The target is a cyclic nucleotide-binding domain-containing protein from Flavobacteriaceae: MYPVLRRHIESIITLTDAEFDEFVSILSVEKFRKDDFIIRQGDLVTKEYYVLEGCIQAYHTSESGDRSVLQFAIEDWWISDFTAFYNETTASLNVRCIEDSVVLGLQKAHLEEFYNRVPKFERFFRIKVTRAFLSLKSRVLSGIDKSGKERYLDFCNSYPNIEKRVPNYQIASYLGIQPQSLSRIRKALHSQV

The starting binder is a nanobody (VHH): EVQVVESGGGLVQPGGSLRLSCAASGFSFSISKASIAWYRQAPGNQHERVAIIDPGGSTDYRDSVKGRFTISRDNAKNTGYLQMNSLKSEDTAVYYCATILVPPTNRTGDYFYWGQGTQVTVSS

Folding the sequences together gives this model.
Amino acid sequence: MYPVLRRHIESIITLTDAEFDEFVSILSVEKFRKDDFIIRQGDLVTKEYYVLEGCIQAYHTSESGDRSVLQFAIEDWWISDFTAFYNETTASLNVRCIEDSVVLGLQKAHLEEFYNRVPKFERFFRIKVTRAFLSLKSRVLSGIDKSGKERYLDFCNSYPNIEKRVPNYQIASYLGIQPQSLSRIRKALHSQV
Amino acid sequence: EVQVVESGGGLVQPGGSLRLSCAASGFSFSISKASIAWYRQAPGNQHERVAIIDPGGSTDYRDSVKGRFTISRDNAKNTGYLQMNSLKSEDTAVYYCATILVPPTNRTGDYFYWGQGTQVTVSS
């Protein structure tokens, strides 16, 4: 059950069949349609999610209605409002489906108890969190040091094929550039070929 | 698009050796920023990772193959290798290569490029 998830985990730690089955036992399958909210701003957040199928965004909506996209997730990726998840507070992000999606929900309380049974998973999640921190820092520096063109190229190299699944304006929001600037960058890259 | 092709599988007697190759290709793809991993699946079993080598050359092995298998990479050829020595019947499986990009994204994902697999059979 879930061979892609196992292969992902085993890129970091090795598992017996029993250890993997124990992890699967604390996951719950949840199905959503395009545009459904998995998390709304203000919700109490108790879960993080692994994507089996679909495409999901996490974004903040200001009081003025402006959206800022912080994260995307596609198959084999994790998404939530991780600040709310770890601090046991209410969400500051909306987590919303861009496509019909199937996810595996993981409750924080179940994960903490699970670490007592299979401690090597602490290493797995530690490495994932470390990578996420380094990625966030790199993204902040990129916004300071790199042009919109450079940031777009880095995005495409990091997320092969995601640009076909996500509207242009959402990618632009994620990169911190105007949609028309992104359109010009994409047009210019076509002409250089 | 990125393609991964395994080769070097076959039939071998116990105690024998095989060398598997994992060739990656694609427009502008360079393996130098990716990890290379070998997985295997025997009939009726789940997939298991046997070896991985990261971009910096650090390696990790499943205990059952440690000391017998050696993973390596040749970034100039976009190719990874798995040298398998002292083969045992329990090593019989389809072997899959993955190249794994760790994107500079928040928290979440590696991008896996898989081959179609190559059969390794160890029998007398």

The site has two parts. The nanobody's framework lies against the target helix bearing Arg6, Arg7, Glu10 and Ser11, while its long CDR3 loop reaches the target's strand residues Trp77 and Trp78, helical residues Arg131 and Ser135, and loop from Ser158 to Pro160. Numbering is sequential along each chain and follows no antibody scheme.

Every structure and outcome here is computed, and none is measured. Each variant is made from the working design, the best so far, and compared with it.

What does Thr105Trp do to the starting design? In CDR3, Thr105 rests against target Tyr159 and hydrogen-bonds through its backbone to target Ser135.

Result: The modelled interaction gets much weaker, with no reliable binding pose. The large indole ring may not fit where threonine sits, and the replacement is dropped.

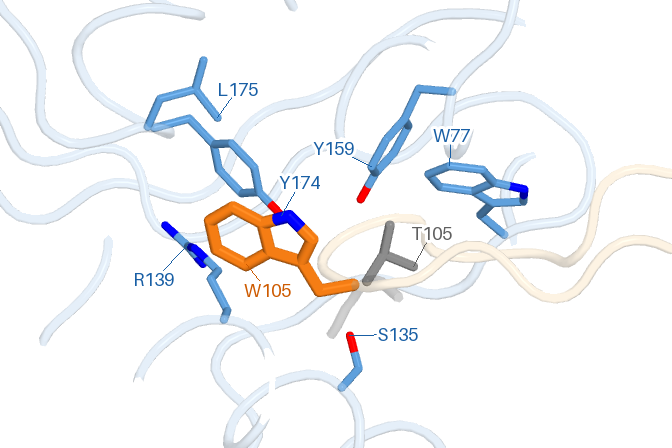
Thr105Trp laid onto the earlier pose, with the old side chain gray, the new one orange, and target residues including Ser135, Arg139 and Tyr159 blue. Only one of the repeated predictions is pictured each time, with dashes for its possible hydrogen bonds; the discussion ignores those that don't recur across predictions.

How does Pro104Met + Tyr113Pro fare? In CDR3, Pro104 contacts target Ser158 and makes a backbone hydrogen bond to target Ser135, while Tyr113 only grazes target Pro160.

Result: The pair scores far below the working design and cannot be placed with confidence. Removing one proline and adding another could reshape the loop, though their effects cannot be separated.

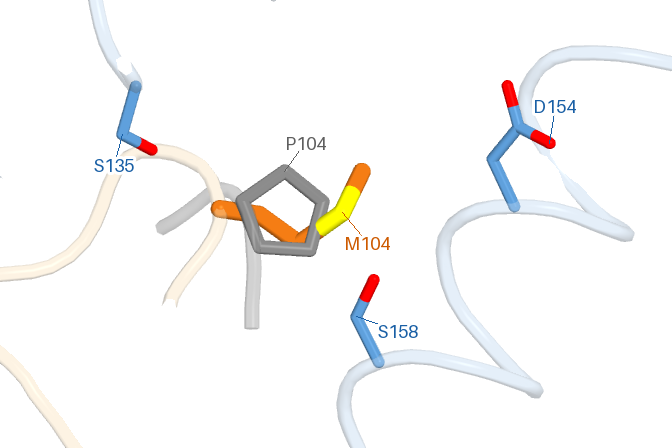
Pro104Met laid onto the earlier pose, near target Ser135, Asp154 and Ser158.

What follows from Arg107Lys + Thr108Leu in CDR3? Arg107 forms a salt bridge with target Glu48, a hydrogen bond with target Tyr86, and contacts with target Phe82 and Ala132. Thr108 lies against target Trp77 and Trp78, its backbone hydrogen-bonded to target Lys128.

Result: These replacements are expected to reduce affinity sharply, and no convincing pose emerges. Keeping a positive charge at 107 is not enough here, but either change could be responsible.

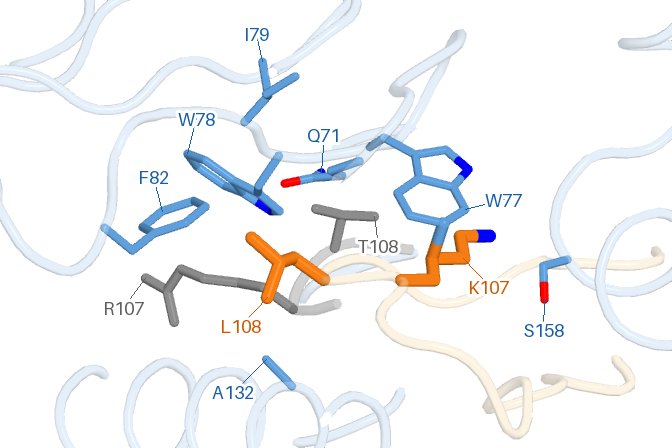
Arg107Lys + Thr108Leu beside target Trp77, Trp78, Phe82 and Ala132.

Does Tyr111Leu help or hurt? This CDR3 tyrosine leans on target Ile74 and Pro160.

Result: The modelled interaction gets stronger, and this variant becomes the working design. Leu111 keeps the Pro160 contact. Binder Thr105 gains a hydrogen bond to target Ser158 and leaves target Tyr159, while binder Pro104 stops packing against Ser158. A smaller hydrophobic side chain may let the loop settle differently.

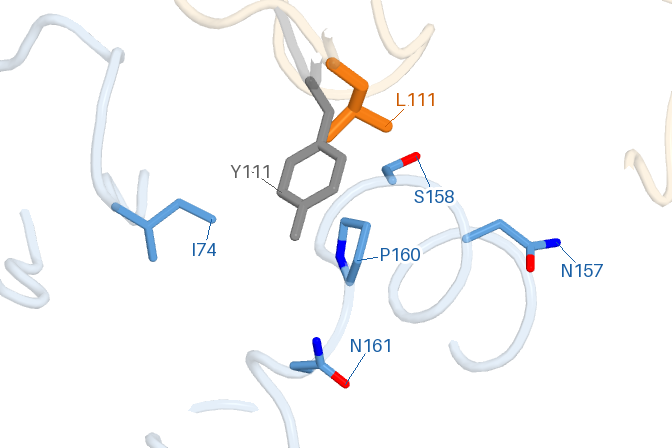
Tyr111Leu with target Ile74, Ser158 and Pro160.

What happens with Gly109Asp? In CDR3, Gly109 makes only glancing contact with target Asp76, Trp77 and Lys128.

Result: Predicted binding is far weaker, without a dependable pose, so glycine stays. There may be little room for a side chain, or the loop may need a backbone shape that glycine adopts easily.

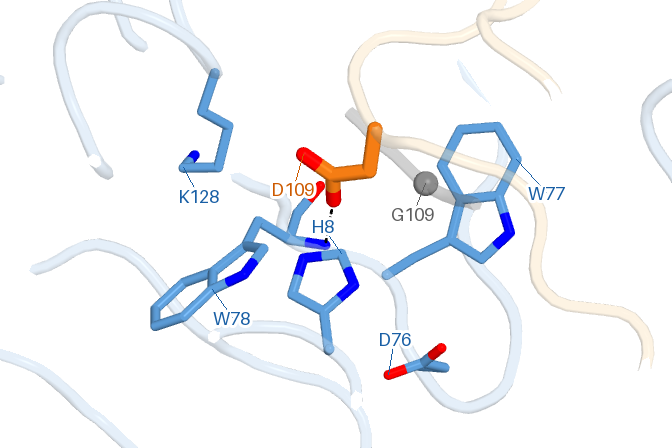
Gly109Asp among target His8, Asp76, Trp77 and Lys128.

How does Asp60Leu compare? Asp60 sits in CDR2 and just brushes target Thr14.

Result: It scores far below the working design, and its placement is uncertain. The faint original contact does not explain so large a loss.

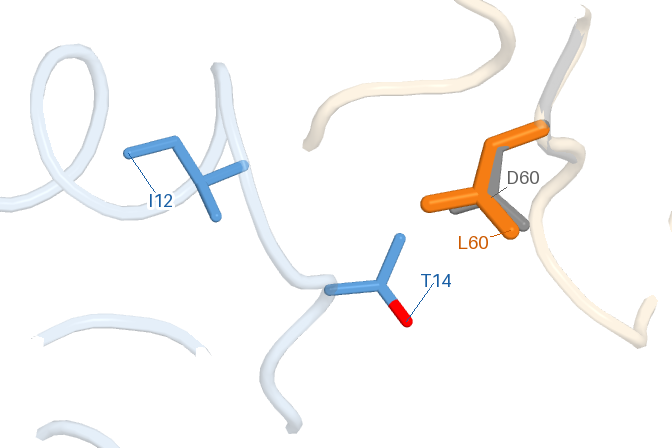
Asp60Leu laid onto the earlier pose, near target Ile12 and Thr14.

What is the effect of Phe112Glu? This CDR3 phenylalanine lies against Arg7, His8 and Ser11 on the target helix.

Result: A large drop in affinity is expected, and no trustworthy pose is found. Although glutamate could in principle pair with Arg7, this patch seems to prefer the ring's broad, nonpolar surface.

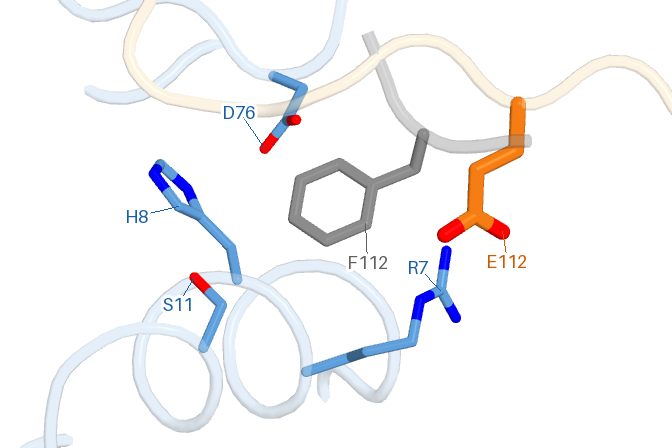
Phe112Glu beside target Arg7, His8, Ser11 and Asp76.

Where does Asn106Val rank? In the working design, CDR3's Asn106 contacts target Trp77, and its backbone hydrogen-bonds to target Ser135.

Result: The variant scores far lower, with no well-defined complex. Valine lacks the polar amide and branches close to the backbone, and either difference could unsettle the loop.

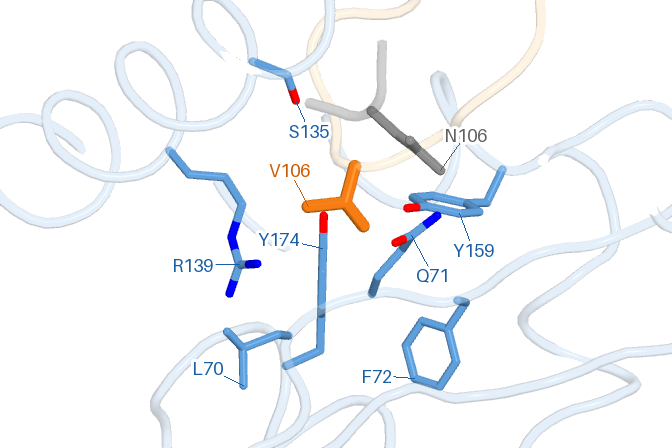
Asn106Val laid onto the earlier pose, near target Gln71, Ser135 and Tyr159.

What does Asp110Tyr do? Asp110, in CDR3, forms salt bridges with target Lys128 and Arg131.

Result: The modelled interaction gets much weaker, and the pose becomes unreliable. A bulky ring may suit this loop poorly, but this variant alone cannot separate added size from lost charge.

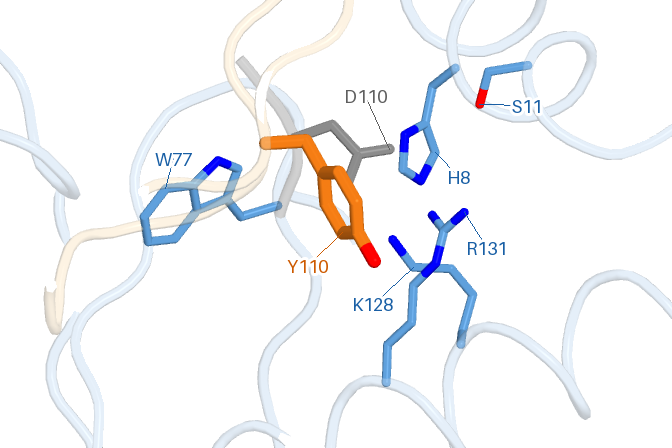
Asp110Tyr laid onto the earlier pose, among target His8, Trp77, Lys128 and Arg131.

How does Arg107Pro fare? In the working design, this CDR3 arginine engages the target through a backbone hydrogen bond to Ser135, without the salt bridge it has in the starting design.

Result: The replacement is expected to enhance affinity and is carried forward. Pro107 rests on target Ala132. Binder Thr108 gains a backbone-to-backbone hydrogen bond with target Trp78 and contact with target Phe82, while the backbone of binder Asp110 bonds to target Trp77. Proline's restricted backbone may hold the loop in a shape that pairs with the target strand.

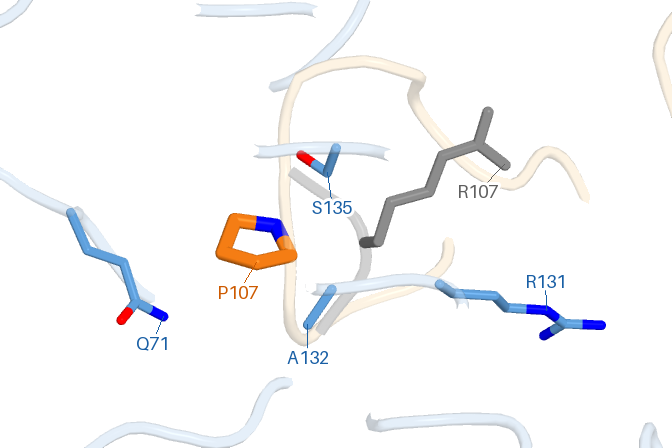
Arg107Pro with target Gln71, Arg131, Ala132 and Ser135.

What comes of Ile100Met + Phe112Tyr in CDR3? Ile100 scarcely reaches target Ser11, whereas Phe112 covers target Arg7, His8 and Ser11.

Result: This pair scores far below the working design and yields no credible pose. The longer methionine or the added hydroxyl could disturb the fit against the helix.

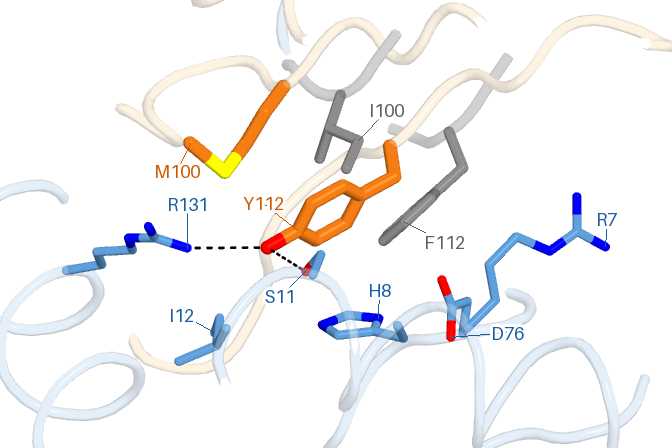
Ile100Met + Phe112Tyr near target Arg7, His8, Ser11 and Ile12.

Does Ile52Leu + Ile100Thr help or hurt? Ile52 in CDR2 packs against target Ser11, which Ile100 in CDR3 touches lightly.

Result: Predicted affinity falls steeply, and the binder has no secure placement. Side-chain shape and hydrophobicity around Ser11 may matter, although neither replacement is tested alone.

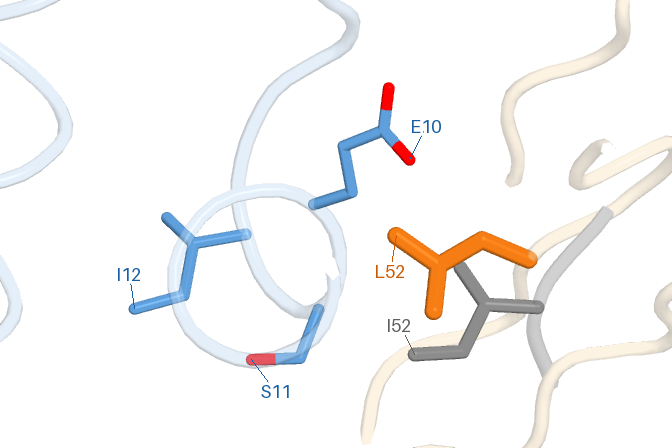
Ile52Leu beside target Glu10, Ser11 and Ile12.

What happens with Asp110Ala + Tyr113Arg in CDR3? Asp110 has salt bridges to target Lys128 and Arg131 and a backbone hydrogen bond to target Trp77. Tyr113 skims target Pro160.

Result: The variant scores above the working design and takes its place. Ala110 only brushes target His8, Asp76 and Trp77, and Arg113 makes no consistent contact. Binder Asn106 trades its backbone bond to target Ser135 for one to Trp77 and also bonds to target Tyr159, while binder Thr105 meets target Ser138. This rearrangement may outweigh the lost salt bridges, but neither replacement can take sole credit.

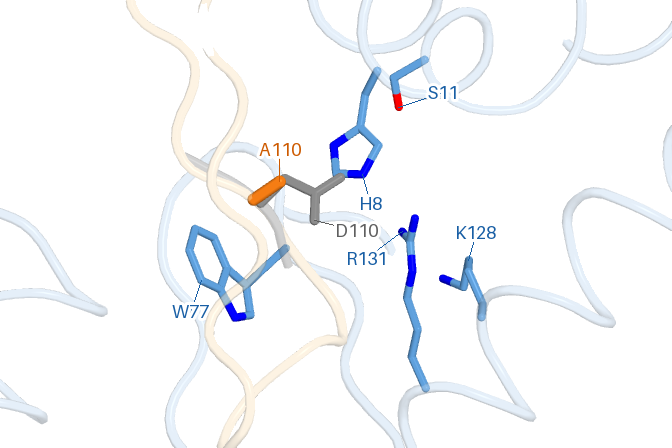
Asp110Ala among target His8, Trp77, Lys128 and Arg131.

How does Thr108Ser compare? In CDR3, Thr108 hydrogen-bonds to the backbone of target Trp78 through both backbone and side chain, and packs against target Trp78 and Phe82.

Result: The modelled interaction gets far weaker, so threonine stays. Ser108 keeps the side-chain bond and packing with Trp78 but loses the backbone pairing and the Phe82 contact. Elsewhere, binder Thr105 leaves target Ser138 and Arg139, and binder Arg62 leaves target Thr14, although binder Pro104 and Asn106 gain contacts. Threonine's methyl group probably both supplies packing and steadies the backbone.

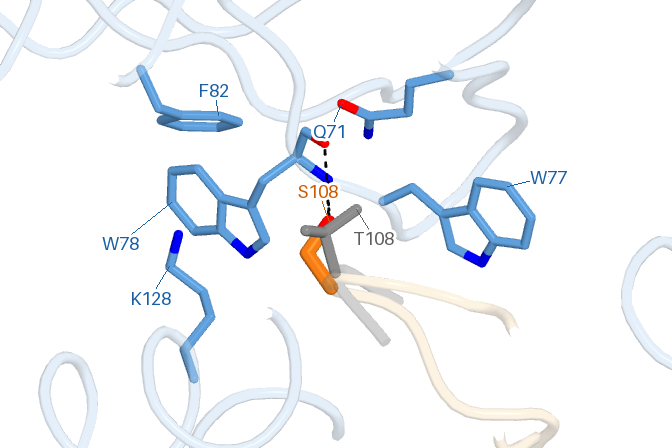
Thr108Ser with target Trp77, Trp78 and Phe82.

What follows from Pro107Tyr + Ala110Tyr in CDR3? Pro107 now rests against target Arg131 and Ser135, and Ala110 lightly touches target His8, Asp76 and Trp77.

Result: The pair is expected to reduce affinity and is not kept. Tyr107 contacts target Phe82, Ala132 and Ser135, while Tyr110 contacts target His8 and Arg131, hydrogen-bonding to the latter. However, target Trp77 loses its packing with binder Pro103 and its bond to the backbone of binder Asn106, which packs against it instead. The rings may gain their contacts at the expense of the loop's overall fit.

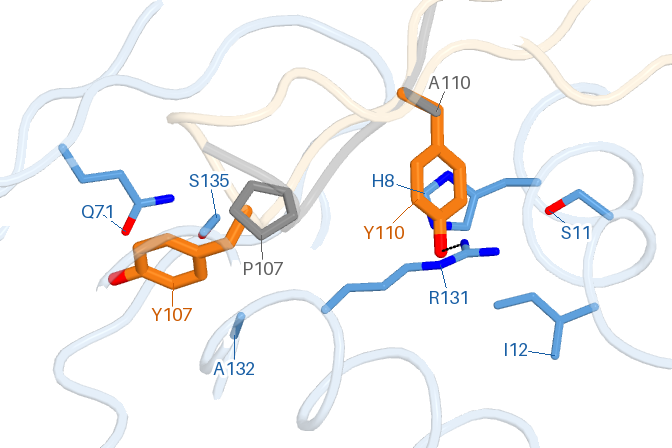
Pro107Tyr + Ala110Tyr near target His8, Arg131, Ala132 and Ser135.

What does Phe112Tyr do on its own? The CDR3 phenylalanine still sits against target Arg7, His8 and Ser11.

Result: It scores far below the working design, with no reliable pose. The patch apparently cannot accommodate the added hydroxyl, which could also account for the earlier loss with Ile100Met + Phe112Tyr.

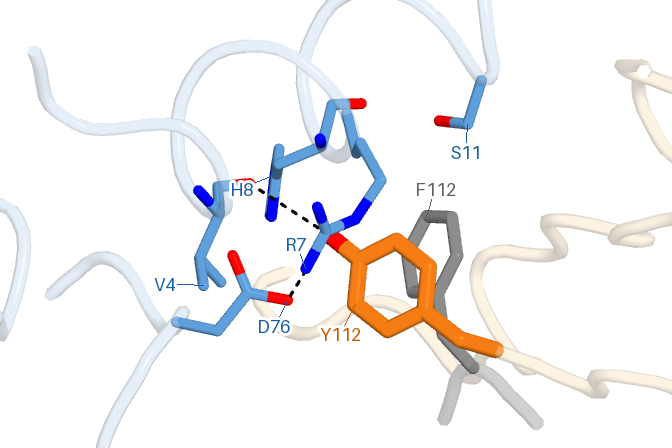
Phe112Tyr beside target Val4, Arg7, His8, Ser11 and Asp76.

Where does Gly109Leu rank? In CDR3, Gly109 now grazes target His8, Asp76 and Trp77.

Result: The modelled interaction gets much weaker, and the complex is poorly defined. Since leucine and aspartate both fare badly, the likelier problem is limited space or lost backbone freedom, whatever the charge.

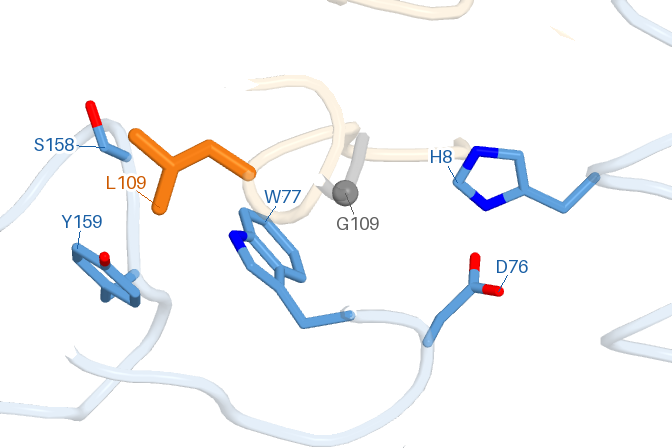
Gly109Leu laid onto the earlier pose, near target His8, Asp76 and Trp77.

The best design overall carries Arg107Pro + Asp110Ala + Tyr111Leu + Tyr113Arg. It scores far above the starting design, and its interface is predicted with confidence.

Its sequence is: EVQVVESGGGLVQPGGSLRLSCAASGFSFSISKASIAWYRQAPGNQHERVAIIDPGGSTDYRDSVKGRFTISRDNAKNTGYLQMNSLKSEDTAVYYCATILVPPTNPTGALFRWGQGTQVTVSS

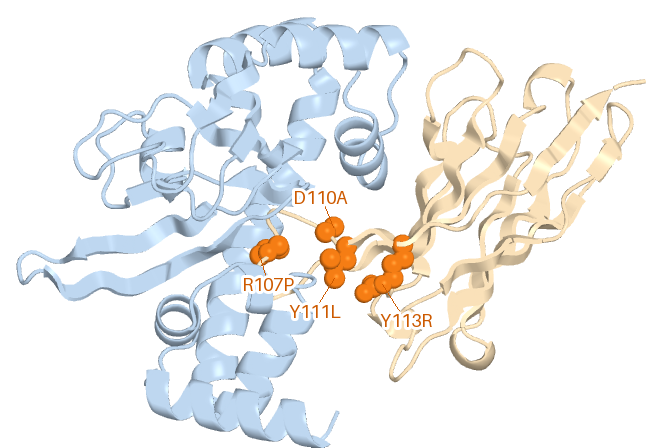
The whole final complex, with the target pale blue, the binder pale orange, and side chains that differ from the start shown as orange spheres.

The predictions favor a binder that covers both parts of the site. On the helix, binder Tyr39, His47 and Trp114 meet target Arg7, binder Gln46 bonds to target Arg6, and binder Arg49 and Arg62 engage target Glu10, though none of these is varied. Binder position 112 favors phenylalanine over both glutamate and tyrosine. The binder's Ile52 and Ile100 look worth keeping, on evidence from paired replacements only, as does its Asp60, for unclear reasons.

Along the target strand and its surroundings, the predictions favor a compact CDR3: proline at 107, threonine at 108 to pair with target Trp78 and reach target Phe82, and glycine at 109. Around these they favor threonine at 105, a polar asparagine at 106, and leucine at 111 against target Pro160. Alanine at 110 is favored together with arginine at 113, so salt bridges from 110 appear dispensable. They disfavor large rings at 105 and 110, a side chain at 109, trimming 108 to serine, and removing the proline at 104 while adding one at 113.